# Reshaping a nanobody for a Methanomicrobiaceae zinc-binding protein

The starting design is a 122-residue nanobody (VHH) that rests its three CDR loops and part of its framework against a zinc-binding protein from Methanomicrobiaceae.

Target, possibly one domain of the protein: MTDDESPVVLVTCSGISNTGKCTTRAAVQLRQRNPDLIDYHIAASGEGSMAVLEGLDPGSLRVIVIDGCEDFCGRKKAEQCGLVPAGHVVATDCGVVKSGMDEPKFADIEALCRAVKTKMHR

Starting design: QVQLVESGGGSAQPGGSLRLSCAVSGSDIGTFPLGWFRQAPGKQRELVARIGRGRPRRNYADSVKGRFTISRDNGWNTVYLQSNSLKPEDSAVYYCNVIRWPEDSPDYEFYWGQGTQVTVSS

A model of the two together, with the target as the first chain:
Amino acid sequence: MTDDESPVVLVTCSGISNTGKCTTRAAVQLRQRNPDLIDYHIAASGEGSMAVLEGLDPGSLRVIVIDGCEDFCGRKKAEQCGLVPAGHVVATDCGVVKSGMDEPKFADIEALCRAVKTKMHR
Amino acid sequence: QVQLVESGGGSAQPGGSLRLSCAVSGSDIGTFPLGWFRQAPGKQRELVARIGRGRPRRNYADSVKGRFTISRDNGWNTVYLQSNSLKPEDSAVYYCNVIRWPEDSPDYEFYWGQGTQVTVSS
């Protein structure tokens, strides 16, 4: 796979629960620490976020969905927008425990980032 | 204040070439997503070419693949569109687009130039 073939798009749940906040924090951290890996980021709650993909063929994108829990808000948003995920990571599958609207723990953000990076290598 | 100024438009004969330039001031284009759109009279704006944020991944409209090349020059803070093998259907106003992507947020800022006319005689 060449770097010029498919832009990489992260789609996050970005909800207000601790697990949803964890998806946003993970995506930001991935972007900051890995500037060459991610071309676009879409938050499921973001009204204008799809504008960044205007004119791009959905089939030309490598889409990684990051959900906080089994509500799958990020995956639902991706499907609503015609995007087909190449990978799907769920924070509660990575050991993150639902705890209301608490701020996510650093260790949980790190665990989620590691899981996402593993999917990006495949 | 971010400003985009397109140049390089004009008239061409079928099969000719034009090199469009977009000079950006007020912000370093750095790793931001960059693009060229076009709009012909009475038609919707369409994406012509895009460079994503990561390792530069390029996407082109099917109608221009193999003929047009998008590039960036960070030293001159400029984005280019090399438009070869021009056809009458390429006639349109071409707009440069820069998407400023804040480091700590998925909230994109969209900037557009005023456009440069390309006219390809029939």

Nothing here has been assayed: every structure and every effect on binding is a model's prediction. Residues are numbered sequentially along each chain, not by an antibody scheme.

The binder's CDR2 gathers around target D39, which forms a salt bridge with binder R57. In CDR3, W101 lies against target R31, D39, Y40 and H41, while I99, Y108 and F110 cover V52 on a target helix. CDR1 sets P33 on target Y40, and framework residues F37, R45 and L47 meet the target loop from E54 to L56.

Each variant makes one or more swaps in the current lead, the best binder design so far.

## 1. R53K + N59H + P106H

Does R53K + N59H + P106H reduce the binder's affinity for the target?

Result: Yes, it reduces the predicted affinity, and the starting design stays the current lead. In CDR2, R53 lies against target R31 and D39, whereas lysine hydrogen-bonds to the backbone of target P35. H59 keeps target L56 but gives up P7 and S60. In CDR3, H106 adds target A43 to its contact with H41. The CDR2 losses may outweigh that gain, though no swap is tested alone.

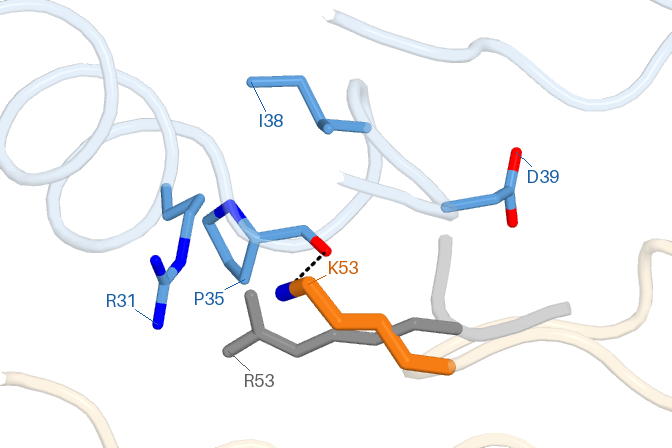
R53K is shown with the old side chain gray, the new one orange, and target R31, P35, I38 and D39 blue. Only one of the repeated predictions is pictured each time, with dashes for its possible hydrogen bonds; the text goes by what most predictions agree on, which may be fewer bonds.

## 2. R53F + D104L

Does R53F + D104L lower affinity for the target?

Result: Yes, affinity seems to decrease in the model. F53 removes a positive charge beside target R31 and touches R31, I38 and D39, but the hydrogen bond to D39 goes. In CDR3, D104 grazes target V28, R31 and Q32, and leucine finds no lasting partner. Binder E103 also loses its backbone hydrogen bonds. Relieving the charge repulsion is apparently not enough here.

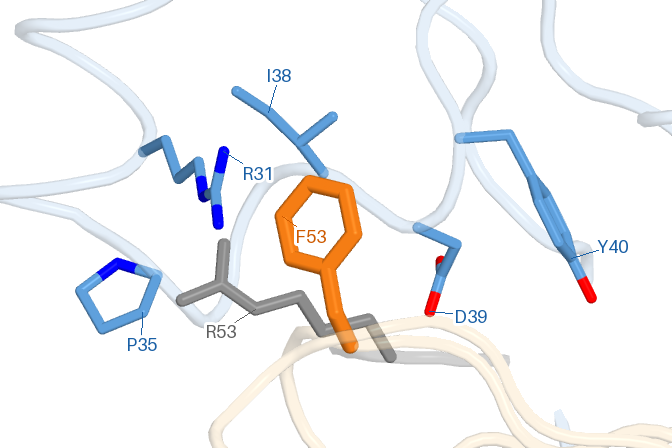
R53F is shown with target R31, P35, I38, D39 and Y40.

## 3. R55K + P102L + Y108G

In the computational model, does R55K + P102L + Y108G tighten or loosen the complex?

Result: It loosens the modelled complex. In CDR2, K55 turns a marginal contact into a salt bridge with target E5 and a hydrogen bond to D36. In CDR3, however, L102 loses proline's backbone bond to target R31, and G108 gives up tyrosine's contacts with target H41 and V52. The cost may lie in CDR3, but it cannot be assigned to one swap.

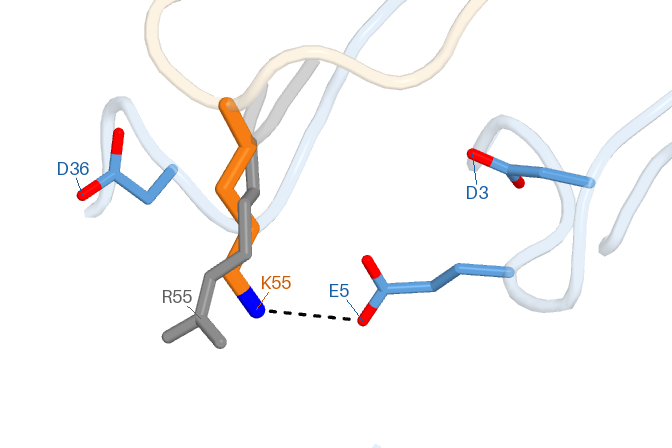
R55K is shown with target D3, E5 and D36.

## 4. P33D + S105G + Y108F

How does P33D + S105G + Y108F look for binding?

Result: Very poor; predicted binding deteriorates sharply. In the current lead, P33 rests on target Y40, the S105 backbone bonds to target R31, and Y108 bonds to the backbone of target H41. The variant cannot be placed reliably, so its contacts are unknown. A new charge in CDR1, a more flexible CDR3 and the missing tyrosine hydroxyl are all possible causes.

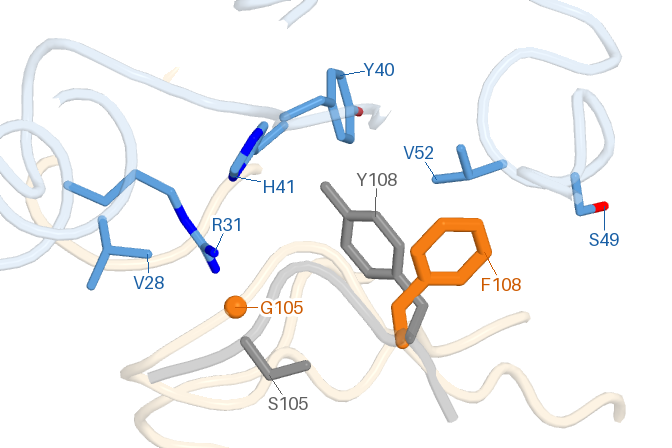
Y108F and S105G are shown with target V28, R31, Y40, H41, S49 and V52.

## 5. R55P

What is the predicted outcome of R55P for complex formation?

Result: It is predicted to leave complex formation about the same, and is not kept. In CDR2, R55 only brushes target D36 and D39, and proline settles against D36. The arginine's charge therefore seems to contribute little here.

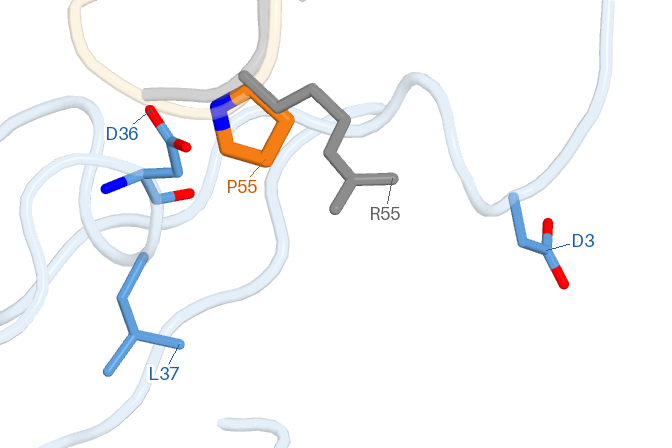
R55P is shown with target D3, D36 and L37.

## 6. R53T + G54A + R57D

Does R53T + G54A + R57D reduce the binder's affinity?

Result: Yes, it greatly reduces the computed affinity. All three original CDR2 residues engage target D39, with R57 supplying the salt bridge. No trustworthy pose emerges for the variant. Aspartate at 57 would face a like charge, a plausible cause, although alanine at 54 could also strain the loop.

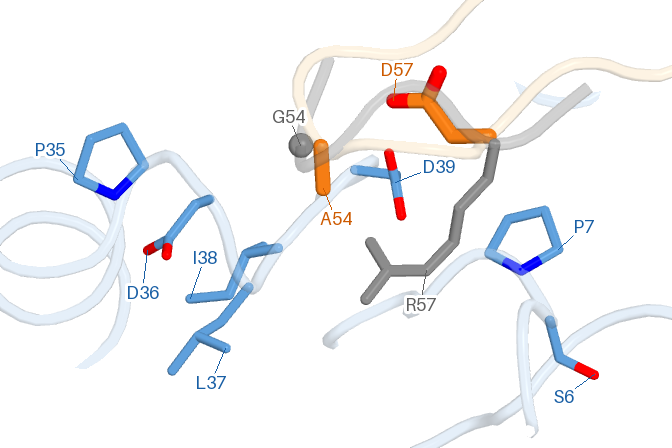
R57D and G54A are shown with target S6, P7 and P35 through D39.

## 7. E103G + Y108R

Does E103G + Y108R weaken affinity for the target?

Result: Yes, modelled affinity seems to fall steeply. In the current lead's CDR3, the E103 backbone bonds to target R31 and Q32, and Y108 spans target H41 and V52. Glycine may slacken the loop while arginine brings charge to a hydrophobic spot, but the variant's placement is too uncertain to confirm either idea.

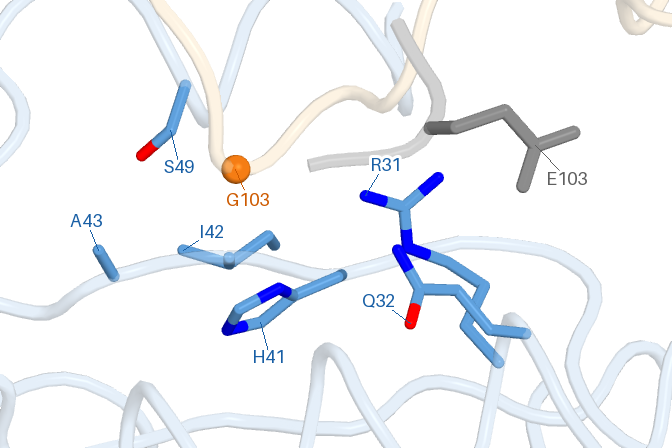
E103G, with the variant laid onto the earlier design's pose, is shown with target R31, Q32, H41, I42, A43 and S49.

## 8. R53P + P56R + R100V

In the model, does R53P + P56R + R100V tighten or loosen the complex?

Result: It tightens the modelled complex and becomes the current lead. P53 sits against target P35 and D39, with no positive charge left to oppose target R31. R56 reaches target D3, which proline only skims, and CDR3 position 100 has no lasting contact before or after. Binder R50 gains hydrogen bonds to the target backbone at V52 and E54, and R57 at D36, while CDR3 loses bonds to target R31. Variant 2 also removes the charge at 53, so proline's shape or the accompanying swaps probably matter.

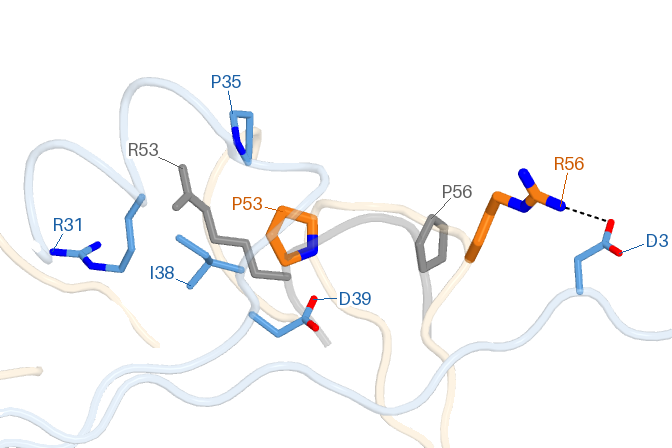
R53P and P56R are shown with target D3, R31, P35, I38 and D39.

## 9. G52A

How does G52A look for binding?

Result: Very poor; predicted binding drops a long way. In CDR2, G52 sits just within reach of target D39, and alanine presses a methyl group against it. Around the swap, binder R50 loses target L56, P53 loses target P35, and R57 trades its bond to the backbone of target D36 for one at E5. This lone swap suggests that the loop needs glycine's small size or backbone freedom.

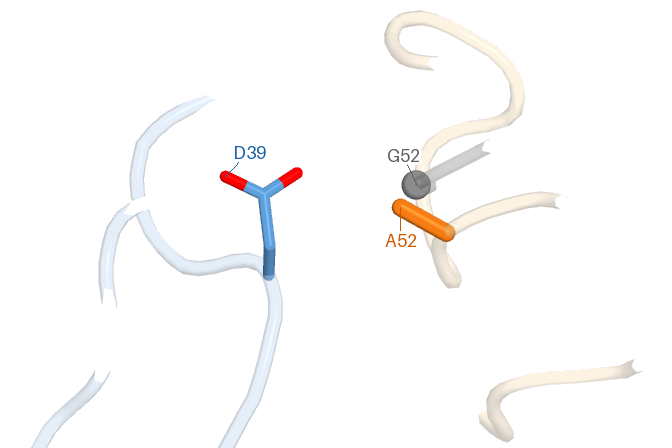
G52A is shown with target D39.

## 10. P106L

What should P106L do to complex formation?

Result: Complex formation is predicted to be disfavoured. In the current lead, P106 of CDR3 nestles among target S14, T24 and A43. Leucine keeps the first two but loses A43, and binder I99 comes away from target Y40. Proline's compact ring may fit here better than a longer, branched chain.

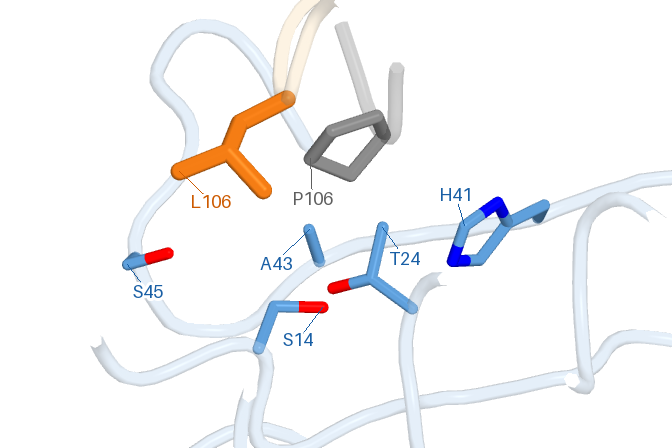
P106L is shown with target S14, T24, H41, A43 and S45.

## 11. Y108G

Does Y108G reduce the binder's affinity for the target?

Result: No, it raises the predicted affinity, and this variant becomes the current lead. Y108 by now bonds to the backbone of target G48 and leans on G48 and V52, whereas glycine scarcely reaches V52. Binder R50 exchanges its bonds to the target backbone for a salt bridge with target D39 and contact with P7. Removing the ring may let the binder settle differently. The same swap appears in the losing variant 3, but with other swaps and on an earlier lead.

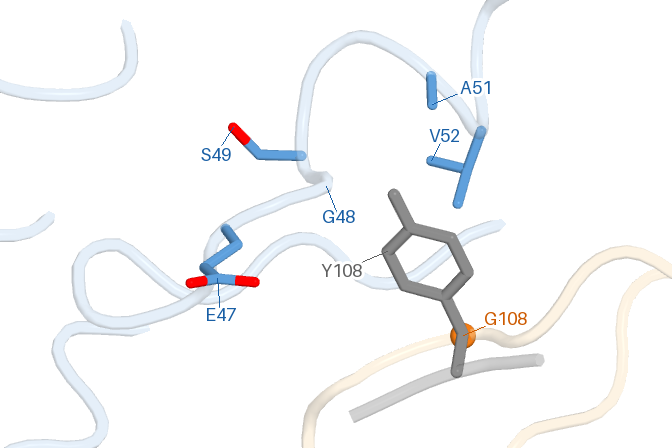
Y108G is shown with target E47, G48, S49, A51 and V52.

## 12. R56W + D104K + D107G

Does R56W + D104K + D107G lower the binder's affinity?

Result: Yes, computed affinity seems to decrease. R56 now forms a salt bridge with target E5, which tryptophan cannot replace. The CDR3 swaps alter only glancing contacts, with K104 near target T24 and R25, and G107 leaving target E47. Binder R50 also loses its bridge to target D39, so weaker charge pairing in CDR2 is a likely explanation.

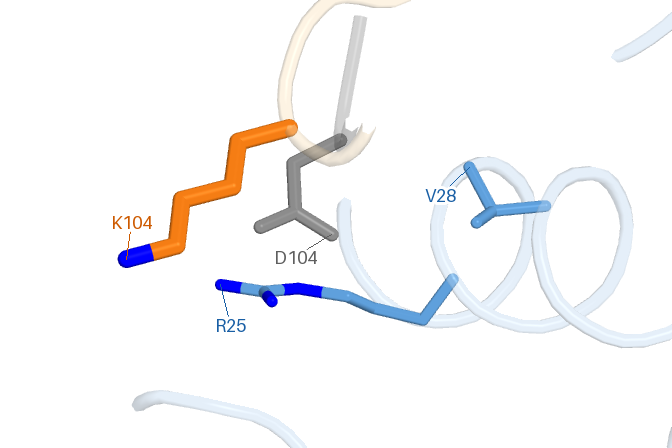
D104K is shown with target R25 and V28.

## 13. R58Y + W101G

In the model, does R58Y + W101G tighten or loosen the complex?

Result: It loosens the modelled complex severely. The R58 backbone in CDR2 bonds to target D4, while W101 lies across target R31, Y40 and H41 and bonds to the H41 backbone. The model finds no convincing arrangement for the variant. Losing the broad tryptophan ring is the likelier cause, though the swaps are not separated.

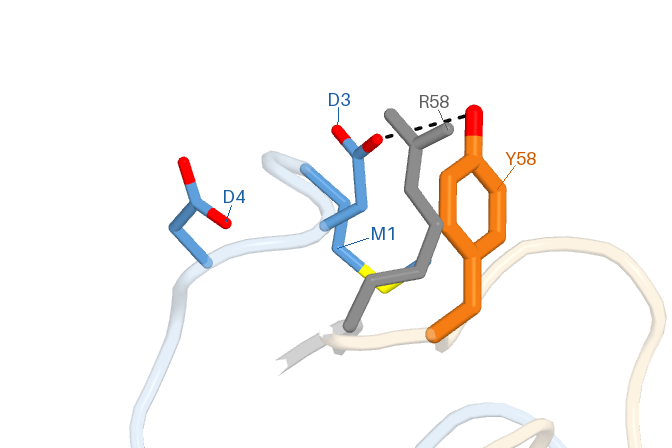
R58Y is shown with target M1, D3 and D4.

## 14. R55P + R57Y + N59P

How does R55P + R57Y + N59P look for binding?

Result: Very poor; binding is expected to deteriorate greatly. Y57 touches target P7, Y40 and L56 but lacks arginine's salt bridge to D39 and bond to D36. P59 abandons target D3 and P7, P55 holds nothing, and the binder shifts, breaking the bridge from R50 to target D39. Since R55P alone is neutral on the starting design, suspicion falls on the other two swaps.

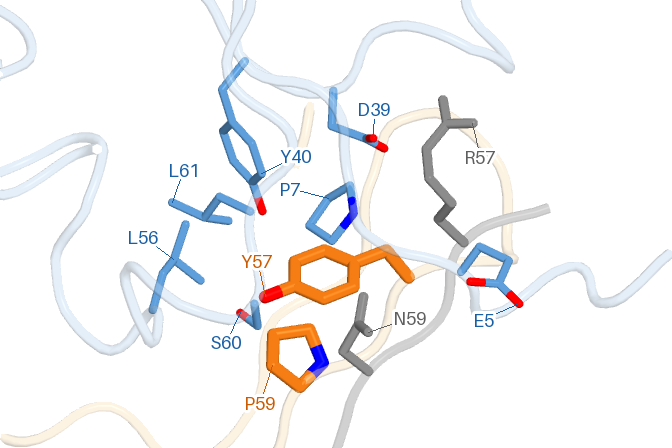
R57Y and N59P are shown with target E5, P7, D39, Y40, L56, S60 and L61.

## 15. R58G + P106G

What is the predicted effect of R58G + P106G on complex formation?

Result: Complex formation is predicted to be roughly unaffected, so the current lead stays. G58 lets go of target D4, and G106 only skims the target patch around T24 and A43 that proline fills. The pose moves: binder F32 meets target R31, and R50 leaves target D39 for the backbone of A51 and V52. These new contacts may offset the losses.

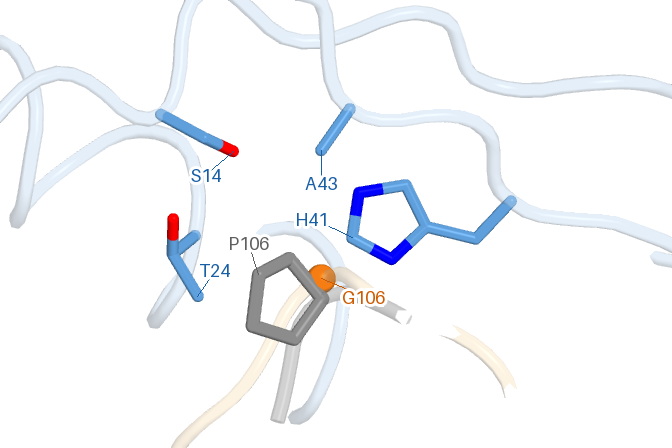
P106G is shown with target S14, T24, H41 and A43.

## 16. R58P + N59D + G108R

Does R58P + N59D + G108R reduce affinity for the target?

Result: Yes, it reduces the predicted affinity by a wide margin. P58, which lacks a backbone NH, loses the bonds to target D4. D59 moves from target D3 and P7 to L56, perhaps repelled by the target's acidic N-terminus. R108 gains contacts with target H41 and V52, but the binder shifts, and the extra bulk could itself be part of the problem.

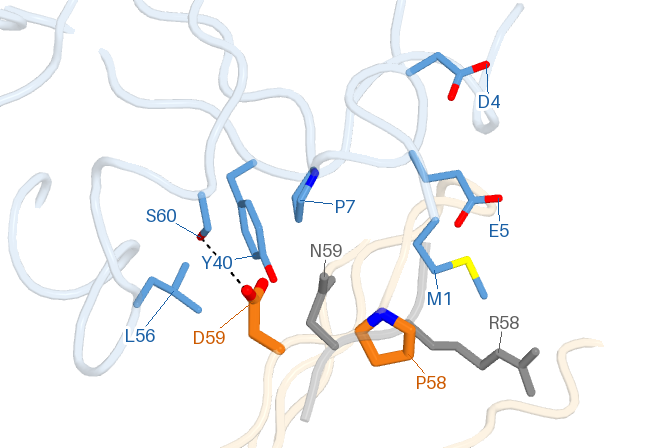
N59D and R58P are shown with target M1, D4, E5, P7, Y40, L56 and S60.

## 17. G108A + F110P

Does G108A + F110P lower affinity for the target?

Result: No, modelled affinity seems to increase, and both swaps join the current lead. A108, like glycine, only grazes target V52, and P110 keeps phenylalanine's contact with target A51 but releases V52. The gains lie elsewhere: binder G54 bonds to the backbone of target P35, R57 bridges to target E5, and framework W112 meets target E54. A slimmer CDR3 may allow this seating, though neither swap can be credited alone.

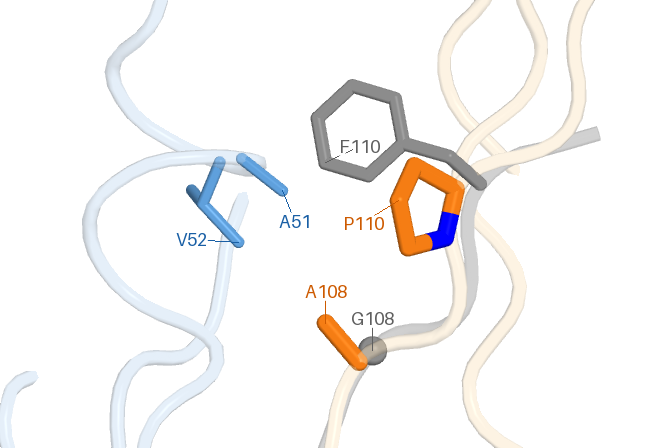
F110P and G108A are shown with target A51 and V52.

## What this target wants from a binder

The best design is variant 17, which carries R53P + P56R + R100V + Y108A + F110P relative to the start. It is predicted to bind far better, with a confidently modelled interface.

Final design: QVQLVESGGGSAQPGGSLRLSCAVSGSDIGTFPLGWFRQAPGKQRELVARIGPGRRRRNYADSVKGRFTISRDNGWNTVYLQSNSLKPEDSAVYYCNVIVWPEDSPDAEPYWGQGTQVTVSS

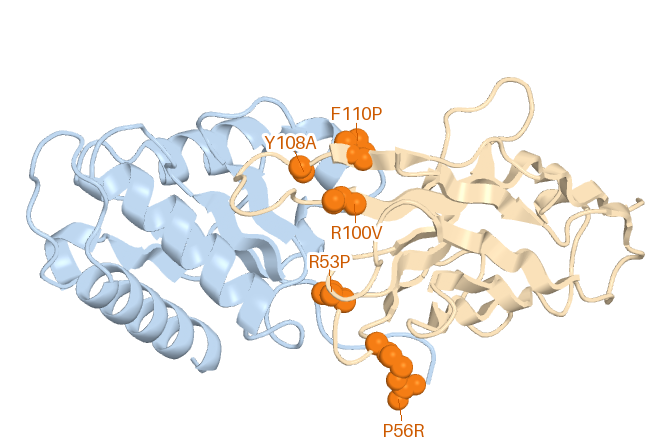
The whole final complex is shown with the target pale blue, the binder pale orange, and side chains that differ from the start as orange spheres.

The predictions favour positive side chains facing the target's acidic N-terminus and D39. Binder R50 and R57 pair with target D39, while R57, R58 and K65 pair with target E5, D4 and D3, respectively. CDR2 does best with glycine at 52, and with P53 and R56, which arrive together with V100.

In CDR3, they favour a large aromatic W101 across target R31, Y40 and H41, a hydrophobic I99 on target Y40 and V52, and compact residues at 106, 108 and 110. Binder P33 on target Y40 and framework F37, R45 and W112 around target E54 round out the interface. Several of these positions, including R50 and I99, are never swapped, so their roles rest on contacts alone.

The predictions disfavour even alanine at binder position 52, and leucine at 106. Combined swaps also argue against replacing R57 or W101, or placing acidic residues at 57 or 59. A side chain's own contacts can mislead here, since trimming one sometimes improves the predicted fit of the whole binder.